# Fitting a nanobody to an Aha1-like domain

The surface that this nanobody covered on its target, an Activator of Hsp90 ATPase homologue 1/2-like C-terminal domain-containing protein, ran from loops rich in aromatic residues and prolines to helices bearing charged side chains. All three of the binder's recognition loops, CDR1, CDR2 and CDR3, reached it. Every structure and every change in binding described here was predicted by computation, and none was measured.

Target sequence: MSHSANGSIERTAEGGLVRFDRLLAFSIEDVWAAITEPARLSDWWPPFTAEITVDLRVGGKLVFVWPDTDFPTFEFTITGLEVPRLLEHTHASPGAWMRWELESTPEGTRLLATYFIPNQNVEMAIERGDIVGLHHSLDRLEPALSGHPAPWDNDAFDEIRAGYAKVENA

Starting nanobody: EVQLQESGGGLVQAGGSLRLSCAASGSISFEDSMGWYRQAPGKQREVVAVIGAYDRIRYVDSVKGRFTISRDNAKNTVYLQMNSLKPEDTAVYYCNVKNMYDKKKREWGKGTLVTVSS

Predicted structure:
């Protein structure tokens, strides 16, 4: 297996919860910086370099811009913040949100990433592979933390997508 | 790779309406940006309307209030409702899909001609 296991998917009355649980051999301060600082975020989250701004406060914005492209600006509102262990923010879809939880461990940091998708969109997100991009980005987080950011890999993306399709059809 | 097929073009008198459709051969999701562009004779292709990731919509100023973009992801289709058409709207209209993650979803349709007569 050349990449981490798929996110777990739980259906609820309100929608779907996708969770990724990663053990990272890095301090909680390093991981926190990687998920909150613009230059650090750019190393792993977007598929190619974005201009990122972060106003790190409840009510502040997390913004990704690709100025020389037709790709849309992503703008998220921070709704929860407990430095250095909790970041929660909206997603572009109404009612969707993401939560990032860090816990210091003897071996490093446990990262629990949660993506909530409302009922009207959950089948689309799962069936259409919208979470495949997040999975691949999370696989790139550890190389970024080591100081050796990995480029977006279209073959890995396709393999990850295939893994989700098999689970969906089983 | 996704293939796009436009339909709904034709000849219409000024003040009239047309509805363009663009069907995709592959799956379309909320992370995909879809749009309509147009190219009049002797001019460069220009954006008309874009429905971006998670339904973020924008229009060129010249069509605001007259055109409406929408999509039906279950049918892999994007629509452009064109009302109050003017002769300067005459062009070949192209459908486009873009996805920042999946390069196989960066394609253009072949276009459909819209002619608005005075």
């Amino acid at each position: 297996m050349s990449h981490s296991a798929n996110g777990s998917i739980e259906r609820t009355a309100e929608g779907g919860l996708v969770r990724f649980d990663r053990l990272l051999a890095f301090s909680i301060e390093d991981v926190w910086a990687a998920i909150t600082e613009p230059a650090r975020l750019s190393d792993w989250w977007p598929p190619f370099t974005a201009e990122i701004t972060v106003d790190l406060r409840v009510g502040g914005k997390l913004v990704f811009v690709w100025p020389d492209t037709d790709f849309p600006t992503f703008e998220f509102t921070i709704t929860g913040l407990e430095v250095p262990r909790l970041l929660e923010h909206t997603h572009a879809s109404p009612g969707a949100w993401m939560r990032w939880e860090l816990e210091s461990t003897p071996e490093g940091t446990r990262l629990l990433a949660t993506y909530f998708i409302p009922n009207q969109n959950v089948e689309m997100a799962i069936e259409r592979g919208d979470i495949v991009g997040l999975h691949h980005s999370l696989d790139r987080l550890e190389p970024a933390l080591s100081g050796h950011p990995a480029p977006w890999d279209n073959d890995a993306f396709d393999e990850i997508r295939a893994g989700y399709a098999k689970v969906e059809n089983a | 790779e996704v293939q796009l097929q436009e339909s709904g073009g034709g000849l219409v008198q000024a003040g009239g309406s047309l509805r363009l459709s663009c069907a995709a051969s592959g799956s379309i999701s909320f992370e995909d940006s879809m749009g309509w562009y147009r190219q009049a004779p002797g001019k460069q292709r220009e954006v008309v309307a874009v429905i971006g990731a998670y339904d973020r919509i924008r229009y060129v100023d010249s069509v605001k209030g007259r055109f409406t973009i929408s999509r039906d992801n279950a049918k892999n289709t994007v629509y452009l409702q064109m009302n109050s058409l003017k002769p300067e709207d005459t062009a070949v209209y192209y459908c486009n899909v873009k996805n920042m993650y999946d390069k196989k979803k960066r394609e253009w349709g072949k276009g459909t001609l819209v002619t608005v007569s005075s």

Residues are numbered sequentially along each chain, without an antibody numbering scheme. Every substitution was made in the binder, and each design was built on the running best and compared with it.

## CDR3 and its CDR1 neighbors

K103I, in CDR3, was computed to be favorable and became the running best. Lys103 had rested against the target's Asn154, and isoleucine kept that contact with a shorter, uncharged side chain, suggesting that no positive charge was needed there. Adjustments elsewhere may also have contributed: the binder's Ser27, Phe30 and Glu31 gained contacts with the target's Met124, Ser93 and His91, respectively.

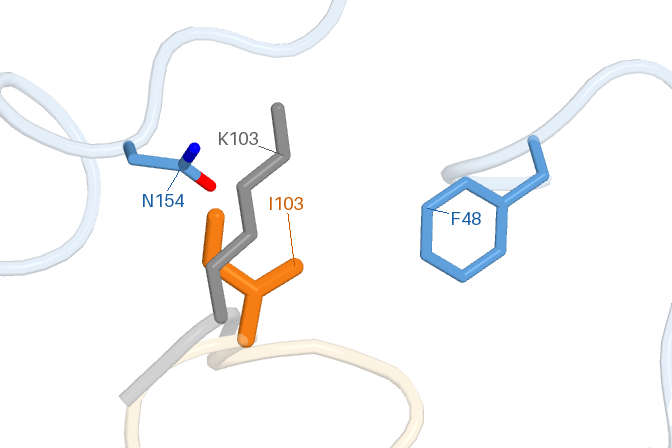
K103I is shown with the old side chain in gray, the new one in orange, and target residues Phe48 and Asn154 in blue. In every panel, a dashed line is a polar contact in that particular model; a bond that most other predictions lack is treated as absent in the text.

The calculation strongly disfavored S33D+I103L+R106Q, for which no reliable binding pose emerged. In the running best, Ser33 lay against the target's Phe71, Ile103 met its Asn154, and Arg106 grazed its Phe48. A carboxylate beside an aromatic ring may have been costly to strip of water, but the three effects could not be separated.

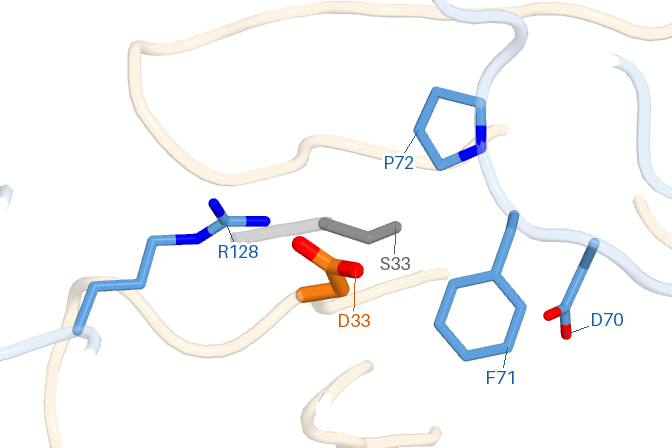
S33D is shown beside target residues Asp70, Phe71, Pro72 and Arg128.

M100L+Y101D+D102N, in the middle of CDR3, was computed to be highly unfavorable, and the binder could not be placed with confidence. Met100 had occupied a hydrophobic patch formed by the target's Pro47, Trp66, Phe71 and Phe74. Tyr101 had lain against target residues including Gly133, Trp152 and Phe157, while Asp102 paired with the target's Arg161. Exchanging a broad ring for a small acid was one plausible cost.

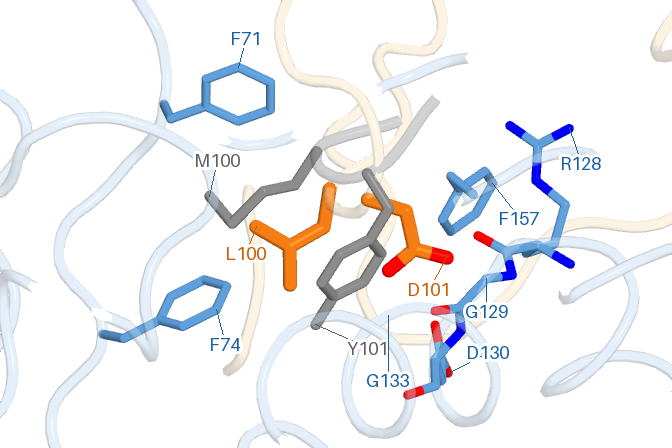
Y101D and M100L are laid onto the earlier pose, near target residues Phe71, Phe74, Asp130 and Phe157.

F30L+Y101F+D102S was heavily disfavored by the calculation, leaving no dependable model of the complex. Phe30 had touched the target's Ser93 and Pro94. The substitutions removed that ring, the hydroxyl of Tyr101 and the charge that linked Asp102 to the target's Arg161. Keeping an aromatic ring at position 101 was not enough in this combination.

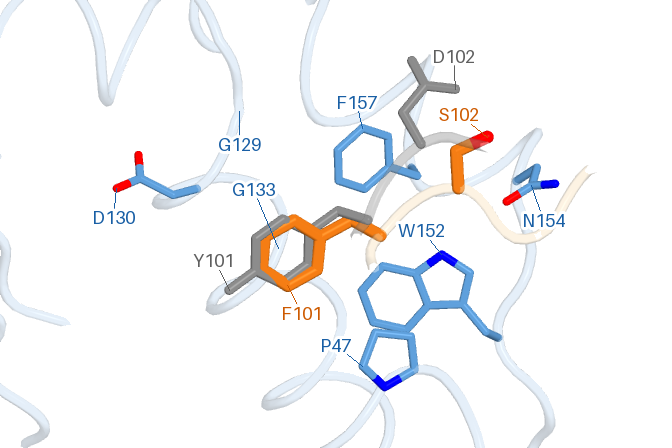
Y101F and D102S appear with target residues Pro47, Asp130, Trp152 and Phe157.

## CDR1 and CDR2 around the target's His91 and Asp130

On its own, E31F was computed to be strongly unfavorable. Glu31 had contacted the target's His91 and Asp130 and hydrogen-bonded to its Tyr115. Phenylalanine removed a negative charge from beside that aspartate, but also added bulk and gave up the hydrogen bond. The ring may not have fitted among the binder residues then around it, though no trustworthy pose was available to show this.

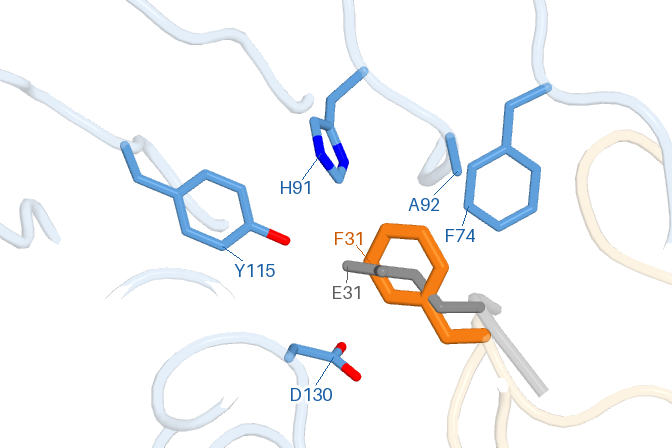
E31F is shown among target residues Phe74, His91, Ala92, Tyr115 and Asp130.

The CDR2 design V50E+I51V+A53V was disfavored by a wide margin, and its placement was uncertain. Val50 and Ile51 had only brushed the target's Pro72, with Val50 also near its Asp70, while Ala53 sat against its Phe74 and Ala92. Repulsion between the new glutamate and that aspartate, or crowding by a branched Val53, could have been responsible.

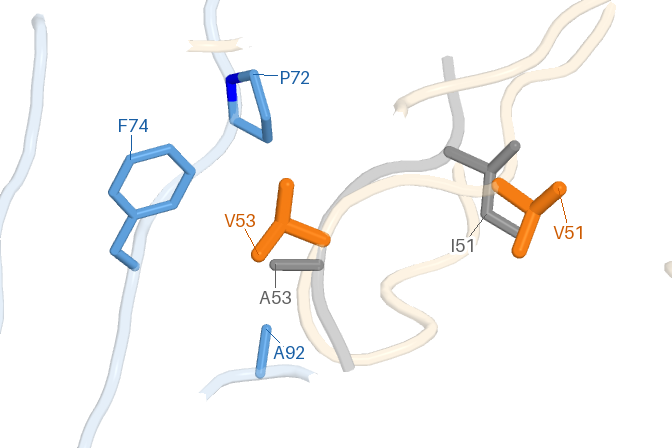
A53V and I51V are drawn with target residues Pro72, Phe74 and Ala92.

For D32E+Y54K+Y101G, the computed change was very unfavorable, with no credible pose. Asp32 had formed a salt bridge with the target's Arg128. Tyr54 had lain against the target's Phe76 and hydrogen-bonded to its Thr90 and the backbone of its His91 and Ala92. Removing both tyrosines probably took packing surface from two separate parts of the interface.

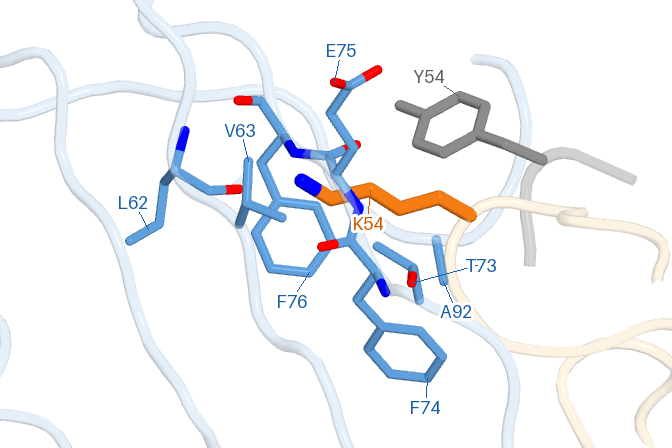
Y54K is laid onto the earlier pose, beside target residues Phe74, Glu75, Phe76 and Ala92.

S27E+E31R was disfavored by the calculation. Ser27 had touched the target's Met124, and Glu31 had sat close to its Asp130. Although arginine might have been expected to pair with that aspartate, neither new side chain held a lasting contact. The binder shifted, and its Ser29 lost contact with the target's Arg128 and Asp130.

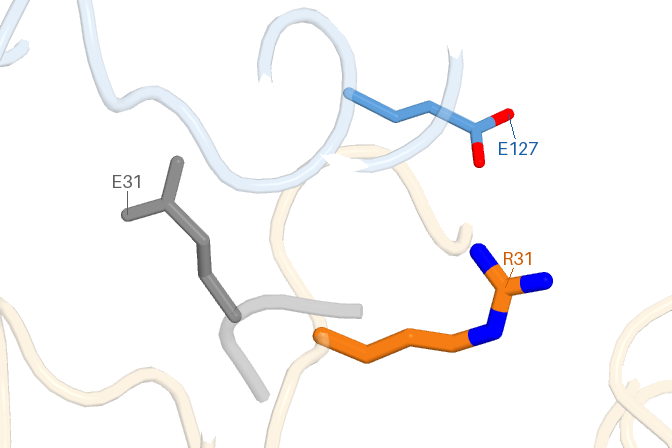
E31R is shown near the target's Glu127, with the old binder laid onto the new pose.

The calculation strongly disfavored Y54M+Y101G+I103T and settled on no clear pose. Methionine lacked the ring and hydroxyl that Tyr54 had presented near the target's His91, and threonine put a polar group where Ile103 had met its Asn154. Glycine left no side chain to cover the target's Trp152 and Phe157, a likely cost that was not tested alone.

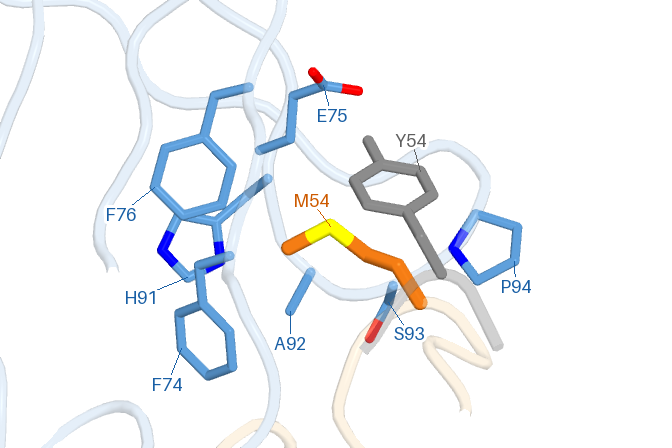
Y54M is overlaid on the earlier pose, with target residues Phe74, Phe76, His91 and Ala92.

The single substitution S29N was computed to be highly unfavorable. Ser29 had nestled against the target's Arg128 and hydrogen-bonded to its Asp130, whereas the asparagine variant could not be reliably positioned. Both side chains can donate hydrogen bonds, so the site probably depended on serine's small size and short reach.

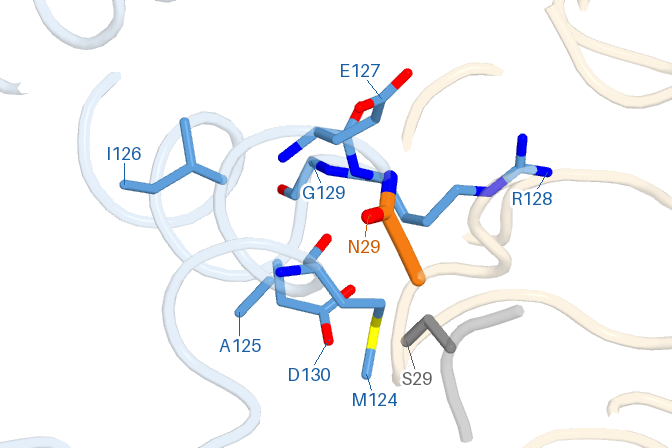
S29N is laid onto the earlier pose, near target residues Met124, Arg128 and Asp130.

## The target's Phe71 loop and Arg128

I28L+S33N was disfavored by the calculation. Leu28 lost the faint contact that isoleucine had made with the target's Met124. Ser33 had sat against the target's Phe71, whereas Asn33 only skimmed that ring and the adjacent Pro72, perhaps because an amide suited this nonpolar surface poorly. The hydrogen bond from the binder's Ser29 to the target's Asp130 also disappeared.

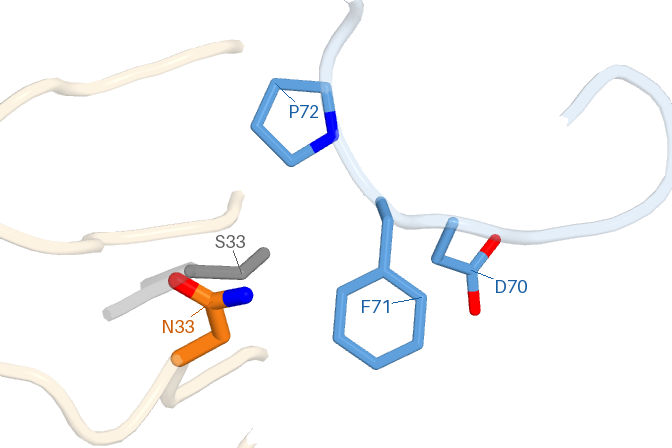
S33N appears beside target residues Asp70, Phe71 and Pro72.

F30H+Y101M+E107K was computed to be unfavorable. His30 touched the target's Met124 in place of its Ser93 and Pro94. Met101 preserved much of the tyrosine's packing and its backbone hydrogen bond to the target's Trp152, but no longer reached the target's Gly129 and Asp130. The target's Arg128 lost its salt bridges to both Glu107 and Asp32 of the binder, which may have added to the cost.

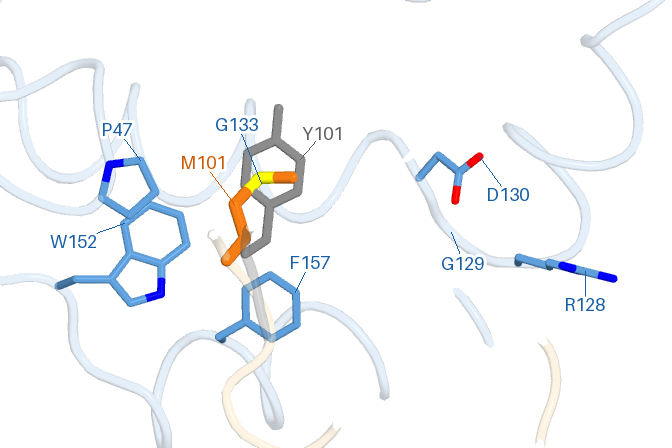
Y101M is shown among target residues Pro47, Gly129, Asp130, Trp152 and Phe157.

The calculation disfavored R56N+E107Q. Arg56 had formed a salt bridge with the target's Glu75, and Glu107 another with its Arg128. Asn56 instead met the target's Pro72 and hydrogen-bonded to the backbone of its Thr73, while Gln107 found no stable partner. Because both ion pairs went together, neither was shown to be necessary.

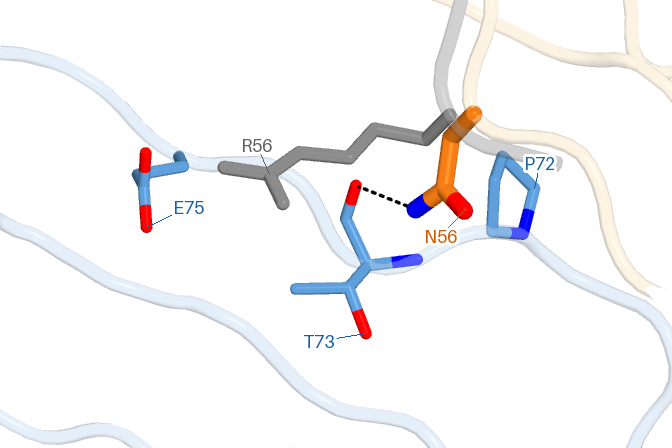
R56N is drawn with target residues Pro72, Thr73 and Glu75.

S33L+R56S+M100F was favored by the calculation, and these substitutions joined K103I in the running best. Leu33 kept serine's contact with the target's Phe71 and also reached its Asp70. Phe100 retained methionine's contacts with the target's Pro47, Trp66, Phe71 and Phe74 and added its Phe48. Ser56 touched the target's Pro72, giving up the salt bridge to its Glu75, which was therefore dispensable in this combination. Fuller coverage of the aromatic patch was a reasonable explanation, although no single substitution could be credited.

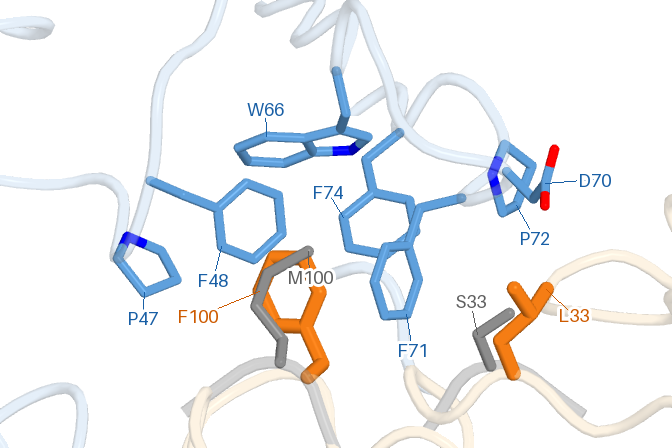
M100F and S33L are shown with target residues Pro47, Phe48, Trp66, Asp70, Phe71 and Phe74.

## The center of CDR1 and its surroundings

E31F+Y54N was computed to be favorable, and both substitutions were carried into the running best. Glu31 had by then been hydrogen-bonding to the target's His91 and Ser93, still close to the like charge of its Asp130. Phe31 lay against the target's Phe74, His91, Ala92 and Asp130 and made a backbone hydrogen bond to that aspartate. Tyr54 had been touching only the target's Phe74, whereas Asn54 hydrogen-bonded to the backbone of its His91 and Ala92. The binder's Phe30 also moved onto the target's Ala96, Ile117 and Pro118.

E31F alone had been strongly disfavored, so its effect depended on context. The smaller Asn54 may have made room for the ring, but the intervening S33L+R56S+M100F could also have prepared the site.

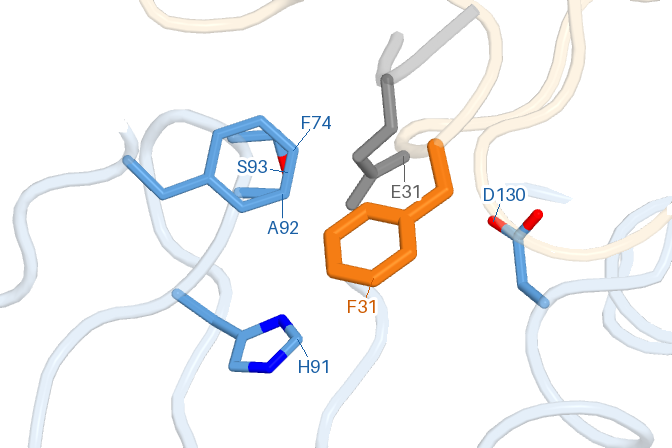
E31F is shown among target residues Phe74, His91, Ala92, Ser93 and Asp130.

S29H+F31Y+I103K was heavily disfavored by the calculation. His29 met the target's Met124 in place of its Arg128 and Asp130, Tyr31 held no persistent contact, and Lys103 only grazed the target's Asn154. The binder's Phe30 lost packing as well. The result agreed with a need for a small residue at position 29, though the added hydroxyl or restored lysine may have contributed.

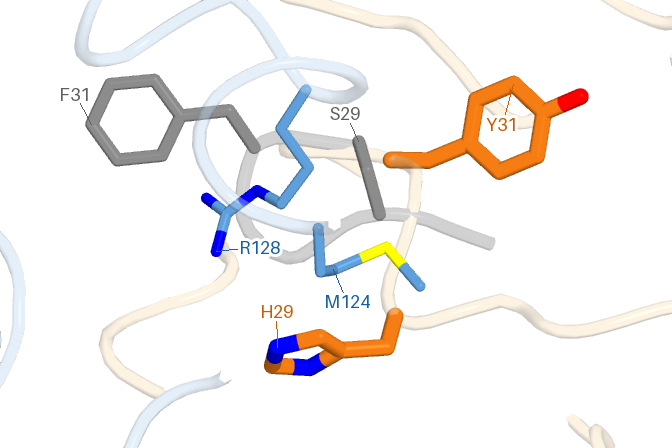
F31Y and S29H appear near target residues Met124 and Arg128, with the old binder laid onto the new pose.

The computed effect of D32W was strongly unfavorable. The salt bridge from Asp32 to the target's Arg128 vanished, and tryptophan found no regular contact to replace it. Nearby, the binder's Phe30 came away from the target's Ala96, Pro118 and Gln120, suggesting that the small acid had also helped hold CDR1 in position.

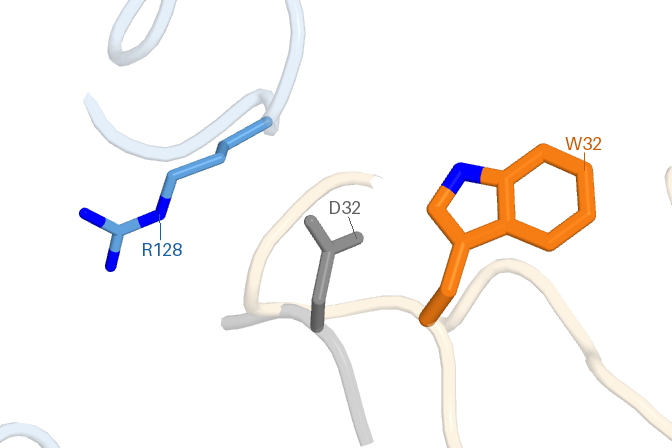
D32W is drawn beside the target's Arg128.

The calculation disfavored S27D+L33Q by a large margin. Asp27 lost serine's contact with the target's Met124. Gln33 still touched the target's Phe71 and Pro72 but not its Phe74, which leucine had reached in the running best. The pose shifted, separating the binder's Ser29 from the target's Arg128 and Asp130. This fitted a preference for a nonpolar residue at position 33, although an acid at position 27 had also appeared in an earlier disfavored design.

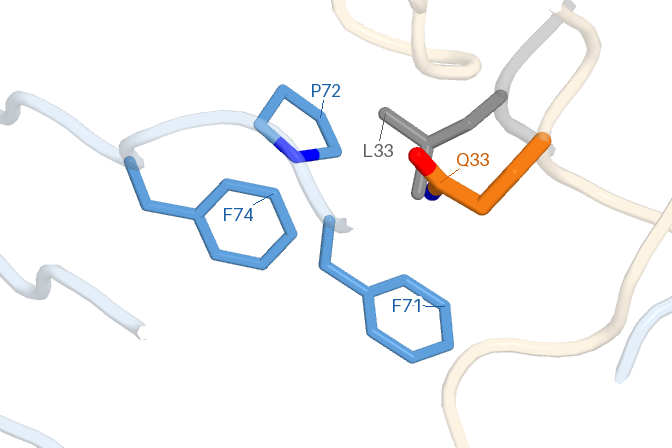
L33Q is shown with target residues Phe71, Pro72 and Phe74.

## The interface as a whole

The best design overall carried E31F+S33L+Y54N+R56S+M100F+K103I. It was computed to be far more favorable than the starting nanobody, and its interface was predicted with confidence.

Final sequence: EVQLQESGGGLVQAGGSLRLSCAASGSISFFDLMGWYRQAPGKQREVVAVIGANDSIRYVDSVKGRFTISRDNAKNTVYLQMNSLKPEDTAVYYCNVKNFYDIKKREWGKGTLVTVSS

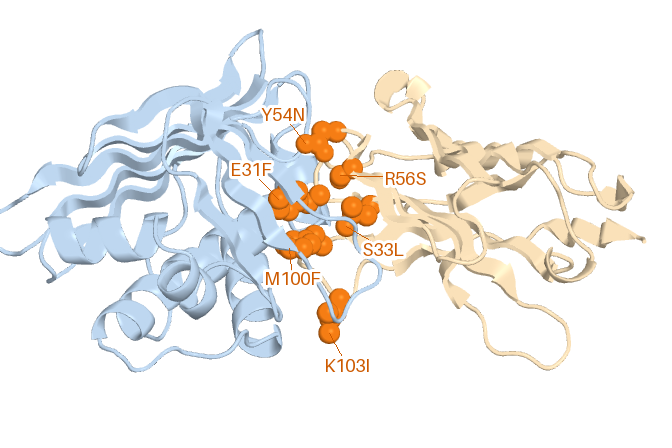
The whole final complex is shown with the target in pale blue, the binder in pale orange, and side chains that differ from the start as orange spheres.

The predictions favored hydrophobic side chains over the target's aromatic surface, with the binder's Leu33 and Phe100 against the patch around the target's Phe71 and Phe74. The binder's Tyr101 covered the target's Trp152 and Phe157, and every design replacing it was disfavored, though it was never changed alone. At binder position 103, isoleucine was preferred to lysine. The binder's Phe30 was retained, while its Phe31 was favored only alongside Asn54 and the substitutions at positions 33, 56 and 100.

Around the target's Arg128 and Asp130, the predictions favored closely matched polar partners: a small hydrogen-bonding serine at binder position 29, aspartate at 32 and, less certainly, glutamate at 107. They argued against enlarging position 29 or trading the acid at 32 for bulk. On the weaker evidence of combined substitutions, they also argued against acids or amides at position 33 and acids at position 27.